Student: The target is a CDI immunity protein domain-containing protein from an unclassified Neisseria.

Target sequence: MFIQNKLTYKKTNILNYKLIEFNEMPSFLEITIIEYLNRIYLDGYFLQAIQKLMQQYGDFSIEGCYGYYPDWESPYQEMHFHNGLVCFAVCYDDEDHRVYLTERQFFRYAKEACLRFIELHPEHRDFVMNIVDNWKPKYPDKFPD

Starting minibinder: MTEQEERDAIVAFFLEEARYYLRLTQEAVARGDDPDIIRMRLILAAFAHSDAKKHLEDPDSELGRQAKEILAALKRAGQ

Here is the predicted structure of the unmutated complex.
Amino acid sequence: MFIQNKLTYKKTNILNYKLIEFNEMPSFLEITIIEYLNRIYLDGYFLQAIQKLMQQYGDFSIEGCYGYYPDWESPYQEMHFHNGLVCFAVCYDDEDHRVYLTERQFFRYAKEACLRFIELHPEHRDFVMNIVDNWKPKYPDKFPD
Amino acid sequence: MTEQEERDAIVAFFLEEARYYLRLTQEAVARGDDPDIIRMRLILAAFAHSDAKKHLEDPDSELGRQAKEILAALKRAGQ
Repeated sequence: MFIQNKLTYKKTNILNYKLIEFNEMPSFLEITIIEYLNRIYLDGYFLQAIQKLMQQYGDFSIEGCYGYYPDWESPYQEMHFHNGLVCFAVCYDDEDHRVYLTERQFFRYAKEACLRFIELHPEHRDFVMNIVDNWKPKYPDKFPD
Repeated sequence: MTEQEERDAIVAFFLEEARYYLRLTQEAVARGDDPDIIRMRLILAAFAHSDAKKHLEDPDSELGRQAKEILAALKRAGQ
């Protein structure tokens, strides 16, 4: 079987355009990471994003939603932050709202999003759960629980 | 459902969410709630409006008019 669009999915028509709902009193960190994940999902990129961020320790960004690991070799100062953190930014009206999560904090939100995604898209369960079940932080000794 | 109808449904959903968080912001201001609570609710309203605007194709449509009204309300609430 040849599958050209393994990393694509159809949006649900169940009027639930979010993977994660906001808590009653969310922190700025919660608002930002949840909005990132929800926007990536709505735009059809969720599977590509989790593969990049969770399996490959790479970056994934679309217009207005940025997710990246530190890169001390980058000429851009914004890429210079502590190993063991992951940066997420969401833009509103040309202003970036940036937060830093530990890899383990990121995983907690990403796993919640993945489990909701599987409920909506059960045909992707094996791909998504392989990523979730095998996830490890890139820097396991940084920011331990 | 056509592609345009899907986009309109997404816009309408997020405009309603923006209105909801704007109302919560206004109520928090009236109660004199913690400024951080007020700020977080305003940010949620702003993000919902941004999500709606991202999918809005015709700014002169009825949904476009609603988006403009919500933006004006966001600006007033941010003062």

Tutor: All structures and effects on binding here are predictions from a model, and none has been measured.

Student: The first round mutates the binder's methionine 40 to arginine. In the second helix, the methionine rests against the target's Phe28 and Ile31. What happens?

Tutor: The mutation is predicted to be advantageous, and this design becomes the reference for later comparison. Arg40 keeps those contacts, reaches the target's Ser27 and hydrogen bonds to its Pro26 backbone, while binder Ile43 gains the target's His97. Arginine probably suits this spot because its long stem covers nonpolar surface and its tip donates hydrogen bonds.

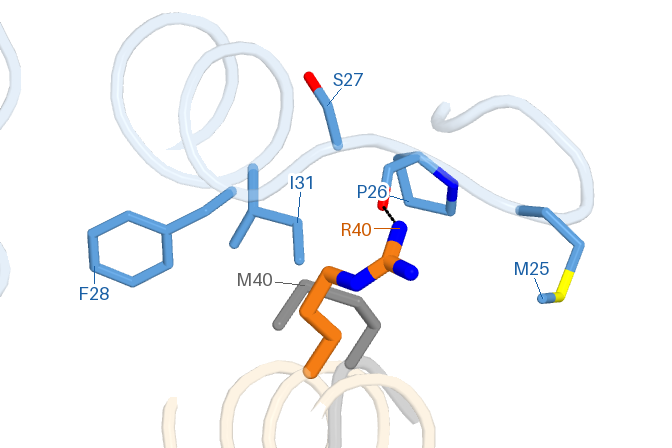
Methionine 40 (old side chain, gray) to arginine (new, orange), with target residues Pro26, Ser27, Phe28 and Ile31 in blue. Dashes in these pictures mark polar contacts in a single prediction; the text goes by what most predictions agree on, which may be fewer bonds.

Student: What about leucine 44 to valine? One turn along the helix, the leucine touches the target's Phe22, Pro26 and Ile31.

Tutor: The modelled interaction gets weaker, so leucine stays. Valine retains Phe22 and Ile31 but loses Pro26, and binder Glu17 now lies near the target's like-charged Glu21. The smaller side chain probably fills this hydrophobic patch less well.

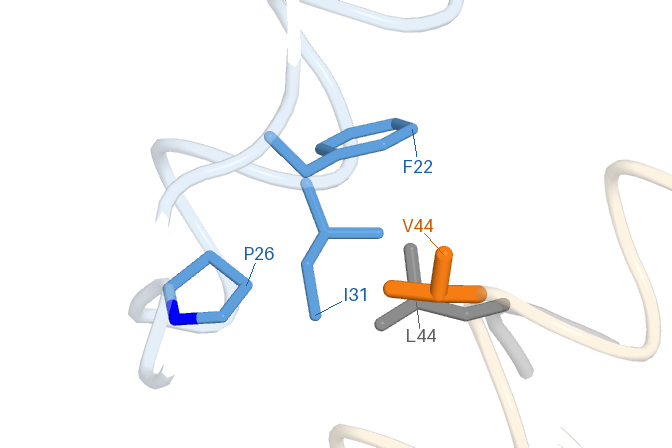
Leucine 44 to valine, beside target Phe22, Pro26 and Ile31.

Student: Binder Phe47 lies among the target's Ile31, Glu35, Val90, Tyr92 and His97. How does phenylalanine 47 to tyrosine fare?

Tutor: It is predicted to be damaging and is dropped. Tyrosine keeps all those neighbours and adds a hydrogen bond to the Val90 backbone, so the contacts alone don't explain it. Perhaps burying a hydroxyl costs more than that bond repays.

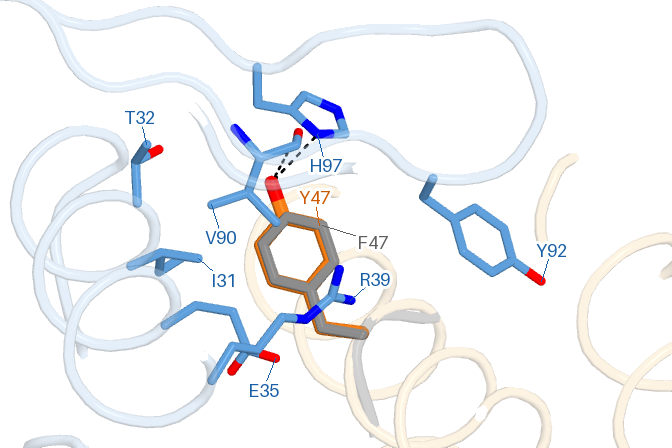
Phenylalanine 47 to tyrosine, among target Ile31, Glu35, Val90, Tyr92 and His97.

Student: Back at the leucine touching the target's Phe22, Pro26 and Ile31, what does leucine 44 to isoleucine do?

Tutor: It is predicted to be tolerated, with no clear gain, so the reference stands. Isoleucine holds Phe22 and Ile31 and loses Pro26, just as valine does. That suggests retaining leucine's hydrophobic volume matters more than that particular contact.

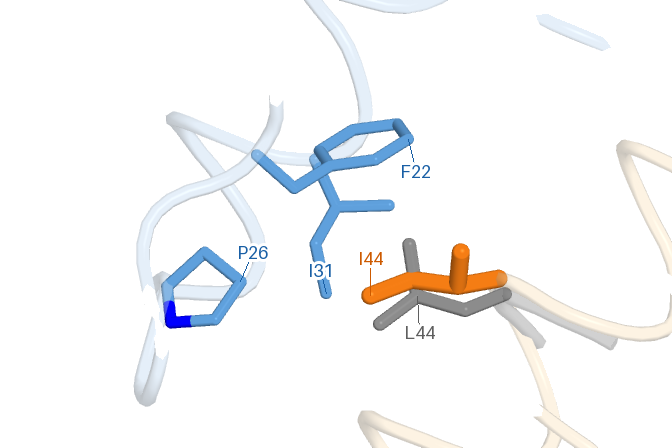
Leucine 44 to isoleucine, beside target Phe22, Pro26 and Ile31.

Student: In the binder's first helix, Ala9 meets the target's Ile14. What comes of alanine 9 to valine?

Tutor: The modelled interaction is about the same, and alanine remains. Valine touches Ile14 too but finds no new partner, so its extra carbons seem to add little.

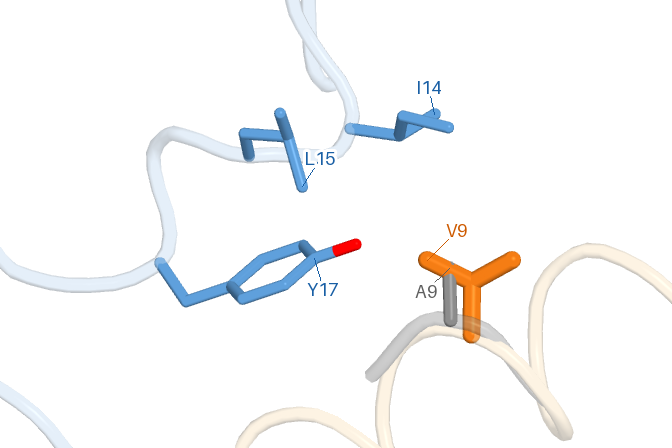
Alanine 9 to valine, near target Ile14, Leu15 and Tyr17.

Student: Next is arginine 40 to glutamate. The arginine bonds to the target's Pro26 backbone and lies along Ser27, Phe28 and Ile31.

Tutor: That weakens the modelled interaction, so arginine is kept. Glutamate still touches Ser27 and Ile31, but the hydrogen bond and the Phe28 contact are gone. A likely reason is that a carboxylate has no hydrogen to offer a backbone carbonyl.

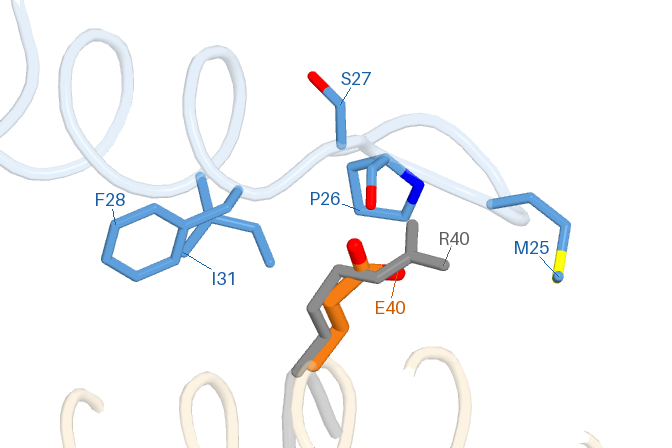
Arginine 40 to glutamate, beside target Pro26, Ser27, Phe28 and Ile31.

Student: And isoleucine 43 to leucine? In the reference, this second-helix residue contacts the target's Phe28 and His97.

Tutor: The modelled interaction gets stronger, and the design with Arg40 and Leu43 becomes the reference. Leucine touches the target's Ile31 as well as Phe28 and His97. It branches farther from the backbone than isoleucine, which may fit this surface better, and it generally sits more comfortably in a helix.

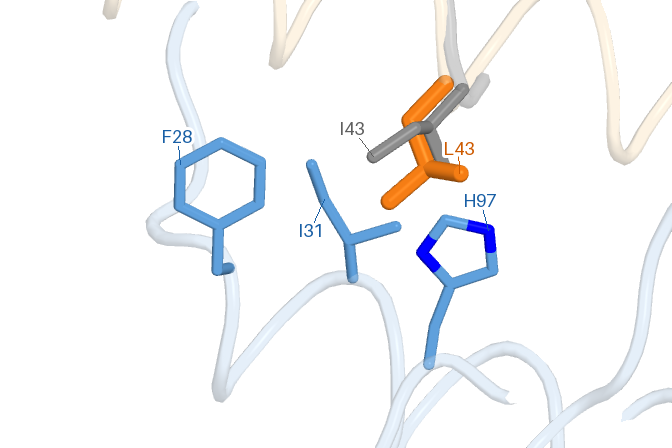
Isoleucine 43 to leucine, against target Phe28, Ile31 and His97.

Student: In this reference, binder Ala9 only grazes the target's Tyr17. What about alanine 9 to glutamate?

Tutor: The charge is predicted to be tolerated, though it brings no benefit and is not adopted. Glutamate makes the same faint contact. The position probably lies too near the rim for its chemistry to matter much.

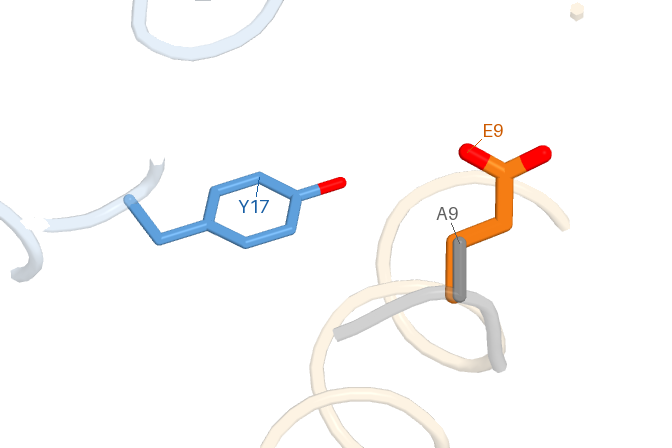
Alanine 9 to glutamate, near target Tyr17.

Student: How does leucine 44 to tyrosine turn out, given the leucine's contacts with the target's Phe22, Pro26 and Ile31?

Tutor: It is predicted to be severely damaging and is discarded. Tyrosine keeps Pro26 and Ile31 but loses Phe22. Nearby, binder Phe47 loses the target's His97 and binder Leu43 gains its Tyr92. The ring may be too bulky for this site, disturbing how the helix sits.

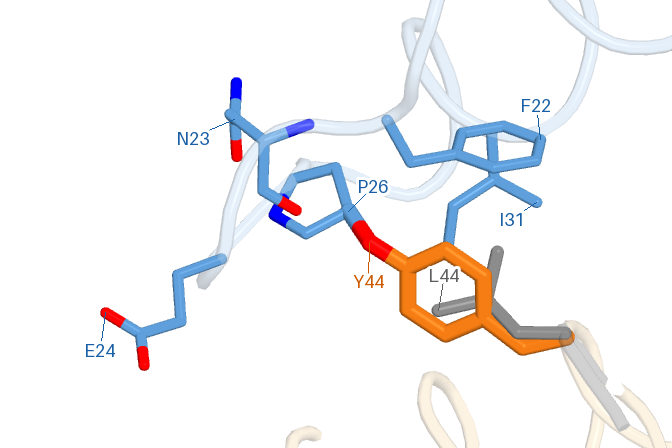
Leucine 44 to tyrosine, beside target Phe22, Pro26 and Ile31.

Student: On the first helix, binder Phe13 leans on the target's Tyr17. What follows from phenylalanine 13 to histidine?

Tutor: Predicted binding hardly changes, and phenylalanine stays. Histidine also meets Tyr17, so a smaller, more polar ring appears adequate here.

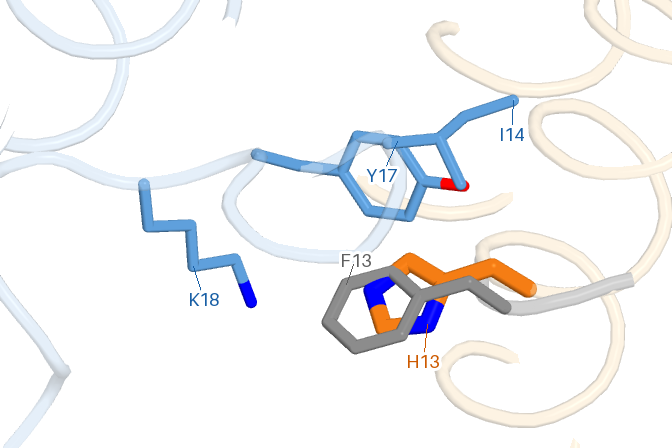
Phenylalanine 13 to histidine, near target Ile14, Tyr17 and Lys18.

Student: Binder Lys54, late in the second helix, forms a salt bridge with the target's Asp43. What happens with lysine 54 to aspartate?

Tutor: The modelled interaction gets weaker, and lysine is retained. Aspartate puts a negative charge close to Asp43, so an attraction presumably becomes a repulsion.

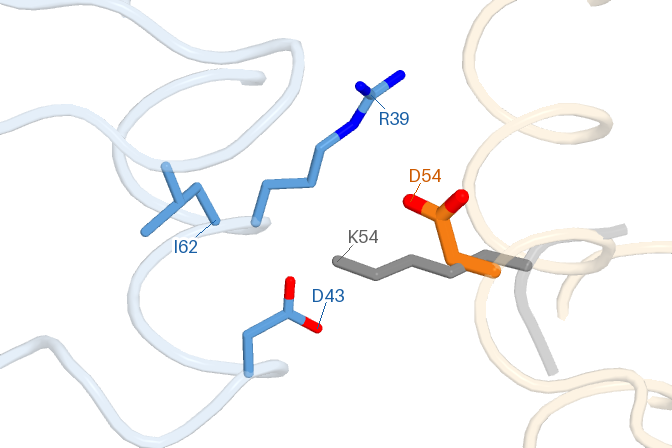
Lysine 54 to aspartate, near target Arg39 and Asp43.

Student: Then comes arginine 41 to tyrosine, where the binder's arginine just brushes the target's Met25.

Tutor: This is predicted to be tolerated, without displacing the reference. Tyrosine makes fuller contact with Met25, but covering more of this loop residue seems to be worth little.

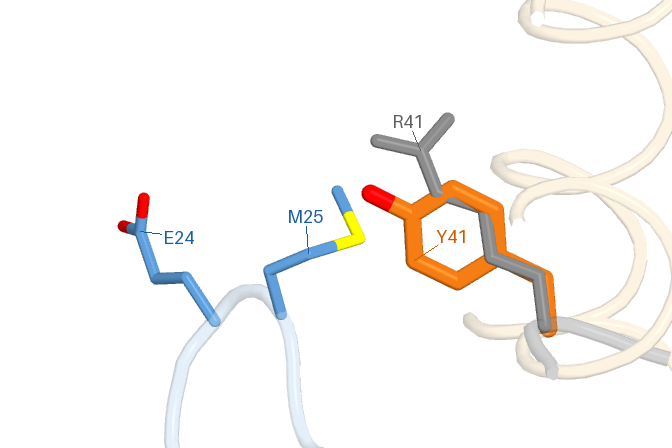
Arginine 41 to tyrosine, near target Glu24 and Met25.

Student: Binder His55 sits against the target's Leu42. What does histidine 55 to tyrosine do?

Tutor: It leaves the modelled interaction about level, so histidine remains. Tyrosine keeps the Leu42 contact and hydrogen bonds to both the Leu42 backbone and the target's Asp43, which binder Lys54 also presses against. At the interface's edge, such bonds may merely replace ones made with water.

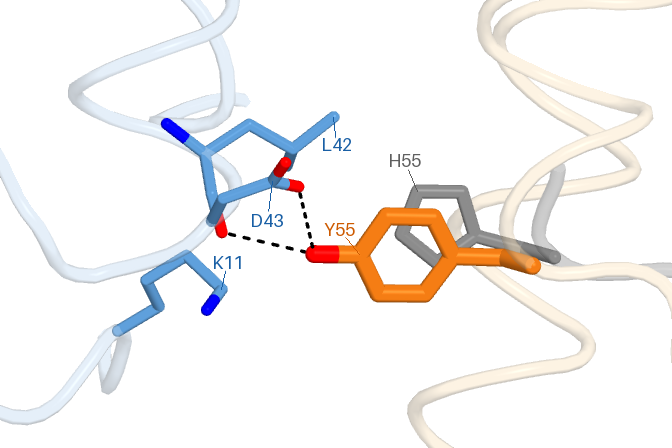
Histidine 55 to tyrosine, beside target Leu42 and Asp43.

Student: What about leucine 43 to asparagine? The leucine contacts the target's Phe28, Ile31 and His97.

Tutor: The modelled interaction gets much weaker, and leucine stays. Asparagine is left with only a glancing contact to Phe28. Binder Arg40 also loses its backbone hydrogen bond, binder Arg39 loses Phe28, and binder Phe14 loses the target's Tyr17. A small polar amide probably cannot replace this hydrophobic anchor, and the surrounding interface loosens.

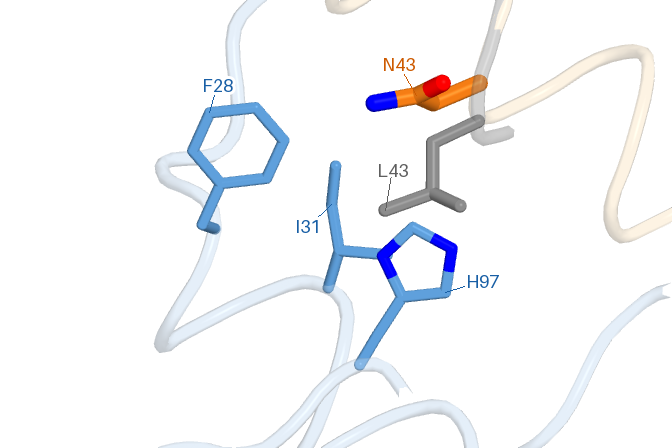
Leucine 43 to asparagine, near target Phe28, Ile31 and His97.

Student: How about phenylalanine 47 to leucine, replacing the ring among the target's Ile31, Glu35, Val90, Tyr92 and His97?

Tutor: It is predicted to be tolerated, and the reference is unchanged. Leucine retains Glu35, Val90 and Tyr92 but gives up Ile31 and His97. Binder Leu43 picks up Tyr92, perhaps compensating, while binder Phe14 loses the target's Tyr17. Together with the tyrosine result, this suggests that being nonpolar matters more here than being aromatic.

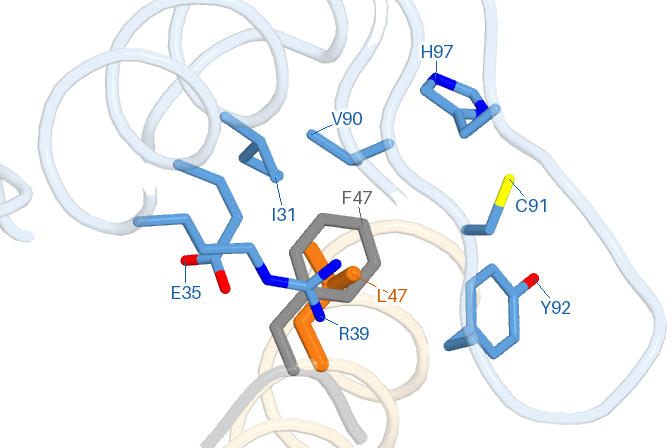
Phenylalanine 47 to leucine, among target Ile31, Glu35, Val90, Tyr92 and His97.

Student: Binder Arg40 now spans the target's Met25, Ser27, Phe28 and Ile31, and bonds to the Pro26 backbone. What comes of arginine 40 to tyrosine?

Tutor: The prediction is that it is highly damaging, so it is not carried forward. Tyrosine keeps only Phe28 and Ile31, the hydrogen bond disappears, and binder Arg39 loses Phe28. A rigid ring probably cannot follow the target's loop as flexible arginine does.

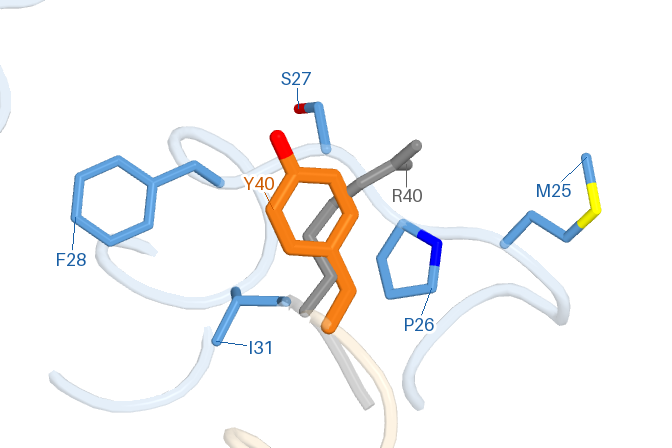
Arginine 40 to tyrosine, beside target Met25, Pro26, Ser27, Phe28 and Ile31.

Student: And histidine 55 to phenylalanine, at the residue resting on the target's Leu42?

Tutor: There is no clear change in the modelled interaction, and histidine is kept. Phenylalanine touches Leu42 as well. Since histidine, tyrosine and phenylalanine perform alike, ring polarity seems unimportant here.

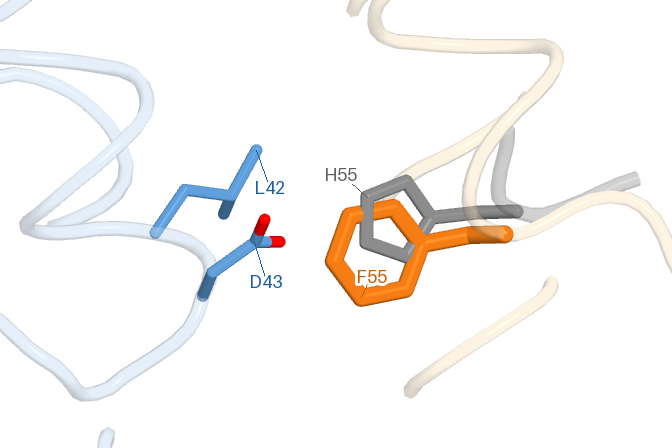
Histidine 55 to phenylalanine, beside target Leu42 and Asp43.

Student: What about arginine 40 to leucine? The arginine again starts with its bond to the target's Pro26 backbone and its contacts with Met25, Ser27, Phe28 and Ile31.

Tutor: The modelled interaction weakens, so arginine remains. Leucine keeps Ser27, Phe28 and Ile31 but loses Met25 and the hydrogen bond, and binder Arg39 lets go of Phe28. Methionine, glutamate, tyrosine and leucine all lack that bond and all fall short, suggesting that arginine's reach and donor tip are what count.

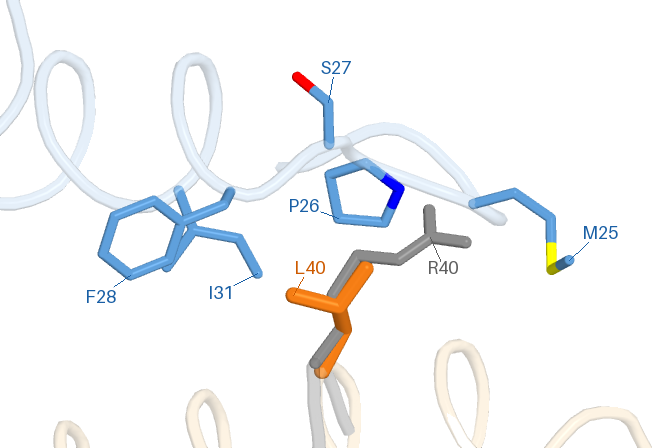
Arginine 40 to leucine, beside target Met25, Pro26, Ser27, Phe28 and Ile31.

Student: In the first helix, binder Ile10 touches the target's Tyr17 and Leu42. How does isoleucine 10 to leucine fare?

Tutor: The swap is predicted to be tolerated but no better, so isoleucine stays. Leucine meets the same residues, and either shape appears to cover them adequately.

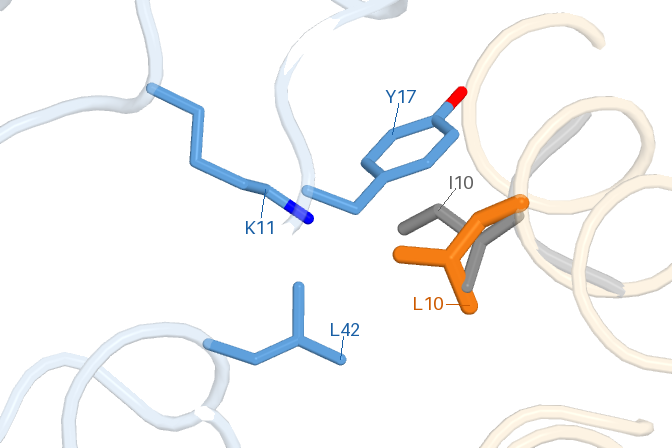
Isoleucine 10 to leucine, near target Tyr17 and Leu42.

Student: Which design is best overall?

Tutor: The one carrying methionine 40 to arginine and isoleucine 43 to leucine. Its modelled interaction is much stronger than the starting design's, and its interface is predicted with confidence.

Final sequence: MTEQEERDAIVAFFLEEARYYLRLTQEAVARGDDPDIIRRRLLLAAFAHSDAKKHLEDPDSELGRQAKEILAALKRAGQ

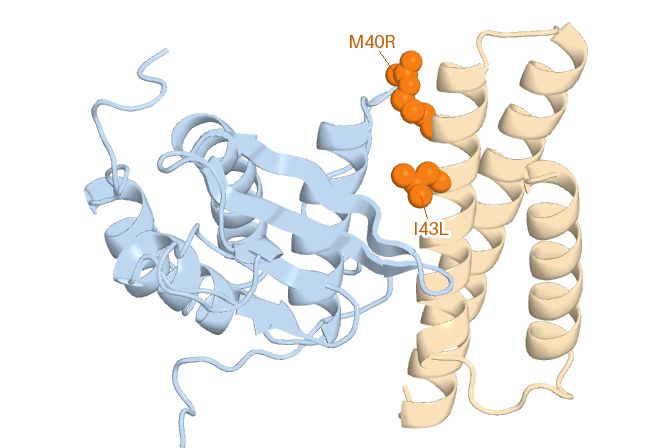
The whole final complex, with the target pale blue, the binder pale orange and the side chains that differ from the start as orange spheres.

Student: So what does this target want from a binder?

Tutor: The predictions favor a second helix anchored by binder positions 40, 43, 44 and 47. At 40 they favor arginine, lying across the target's Phe28 and Ile31 and bonding to its Pro26 backbone. At 43 they prefer leucine, against the target's Phe28, Ile31 and His97. Position 44 suits leucine or isoleucine, facing the target's Phe22 and Ile31, and 47 suits phenylalanine or leucine, beside its Val90 and Tyr92. At 54 they favor keeping lysine opposite the target's Asp43.

The first helix adds nonpolar cover for the target's Tyr17 and Leu42 through binder Ile10 and Phe14. Binder Glu17 pairs with the target's Lys18 and binder Asp51 with the target's Arg39, though no mutation tests those salt bridges. Binder positions 9, 10, 13, 41 and 55 accept the substitutions tried without predicted gain.

Above all, the predictions argue against tyrosine at 40 or 44 and asparagine at 43. They also disfavor glutamate or leucine at 40, valine at 44, tyrosine at 47 and aspartate at 54. They reward side chains that fit the hydrophobic centre in size and shape, and an extra hydrogen bond alone does not ensure stronger predicted binding.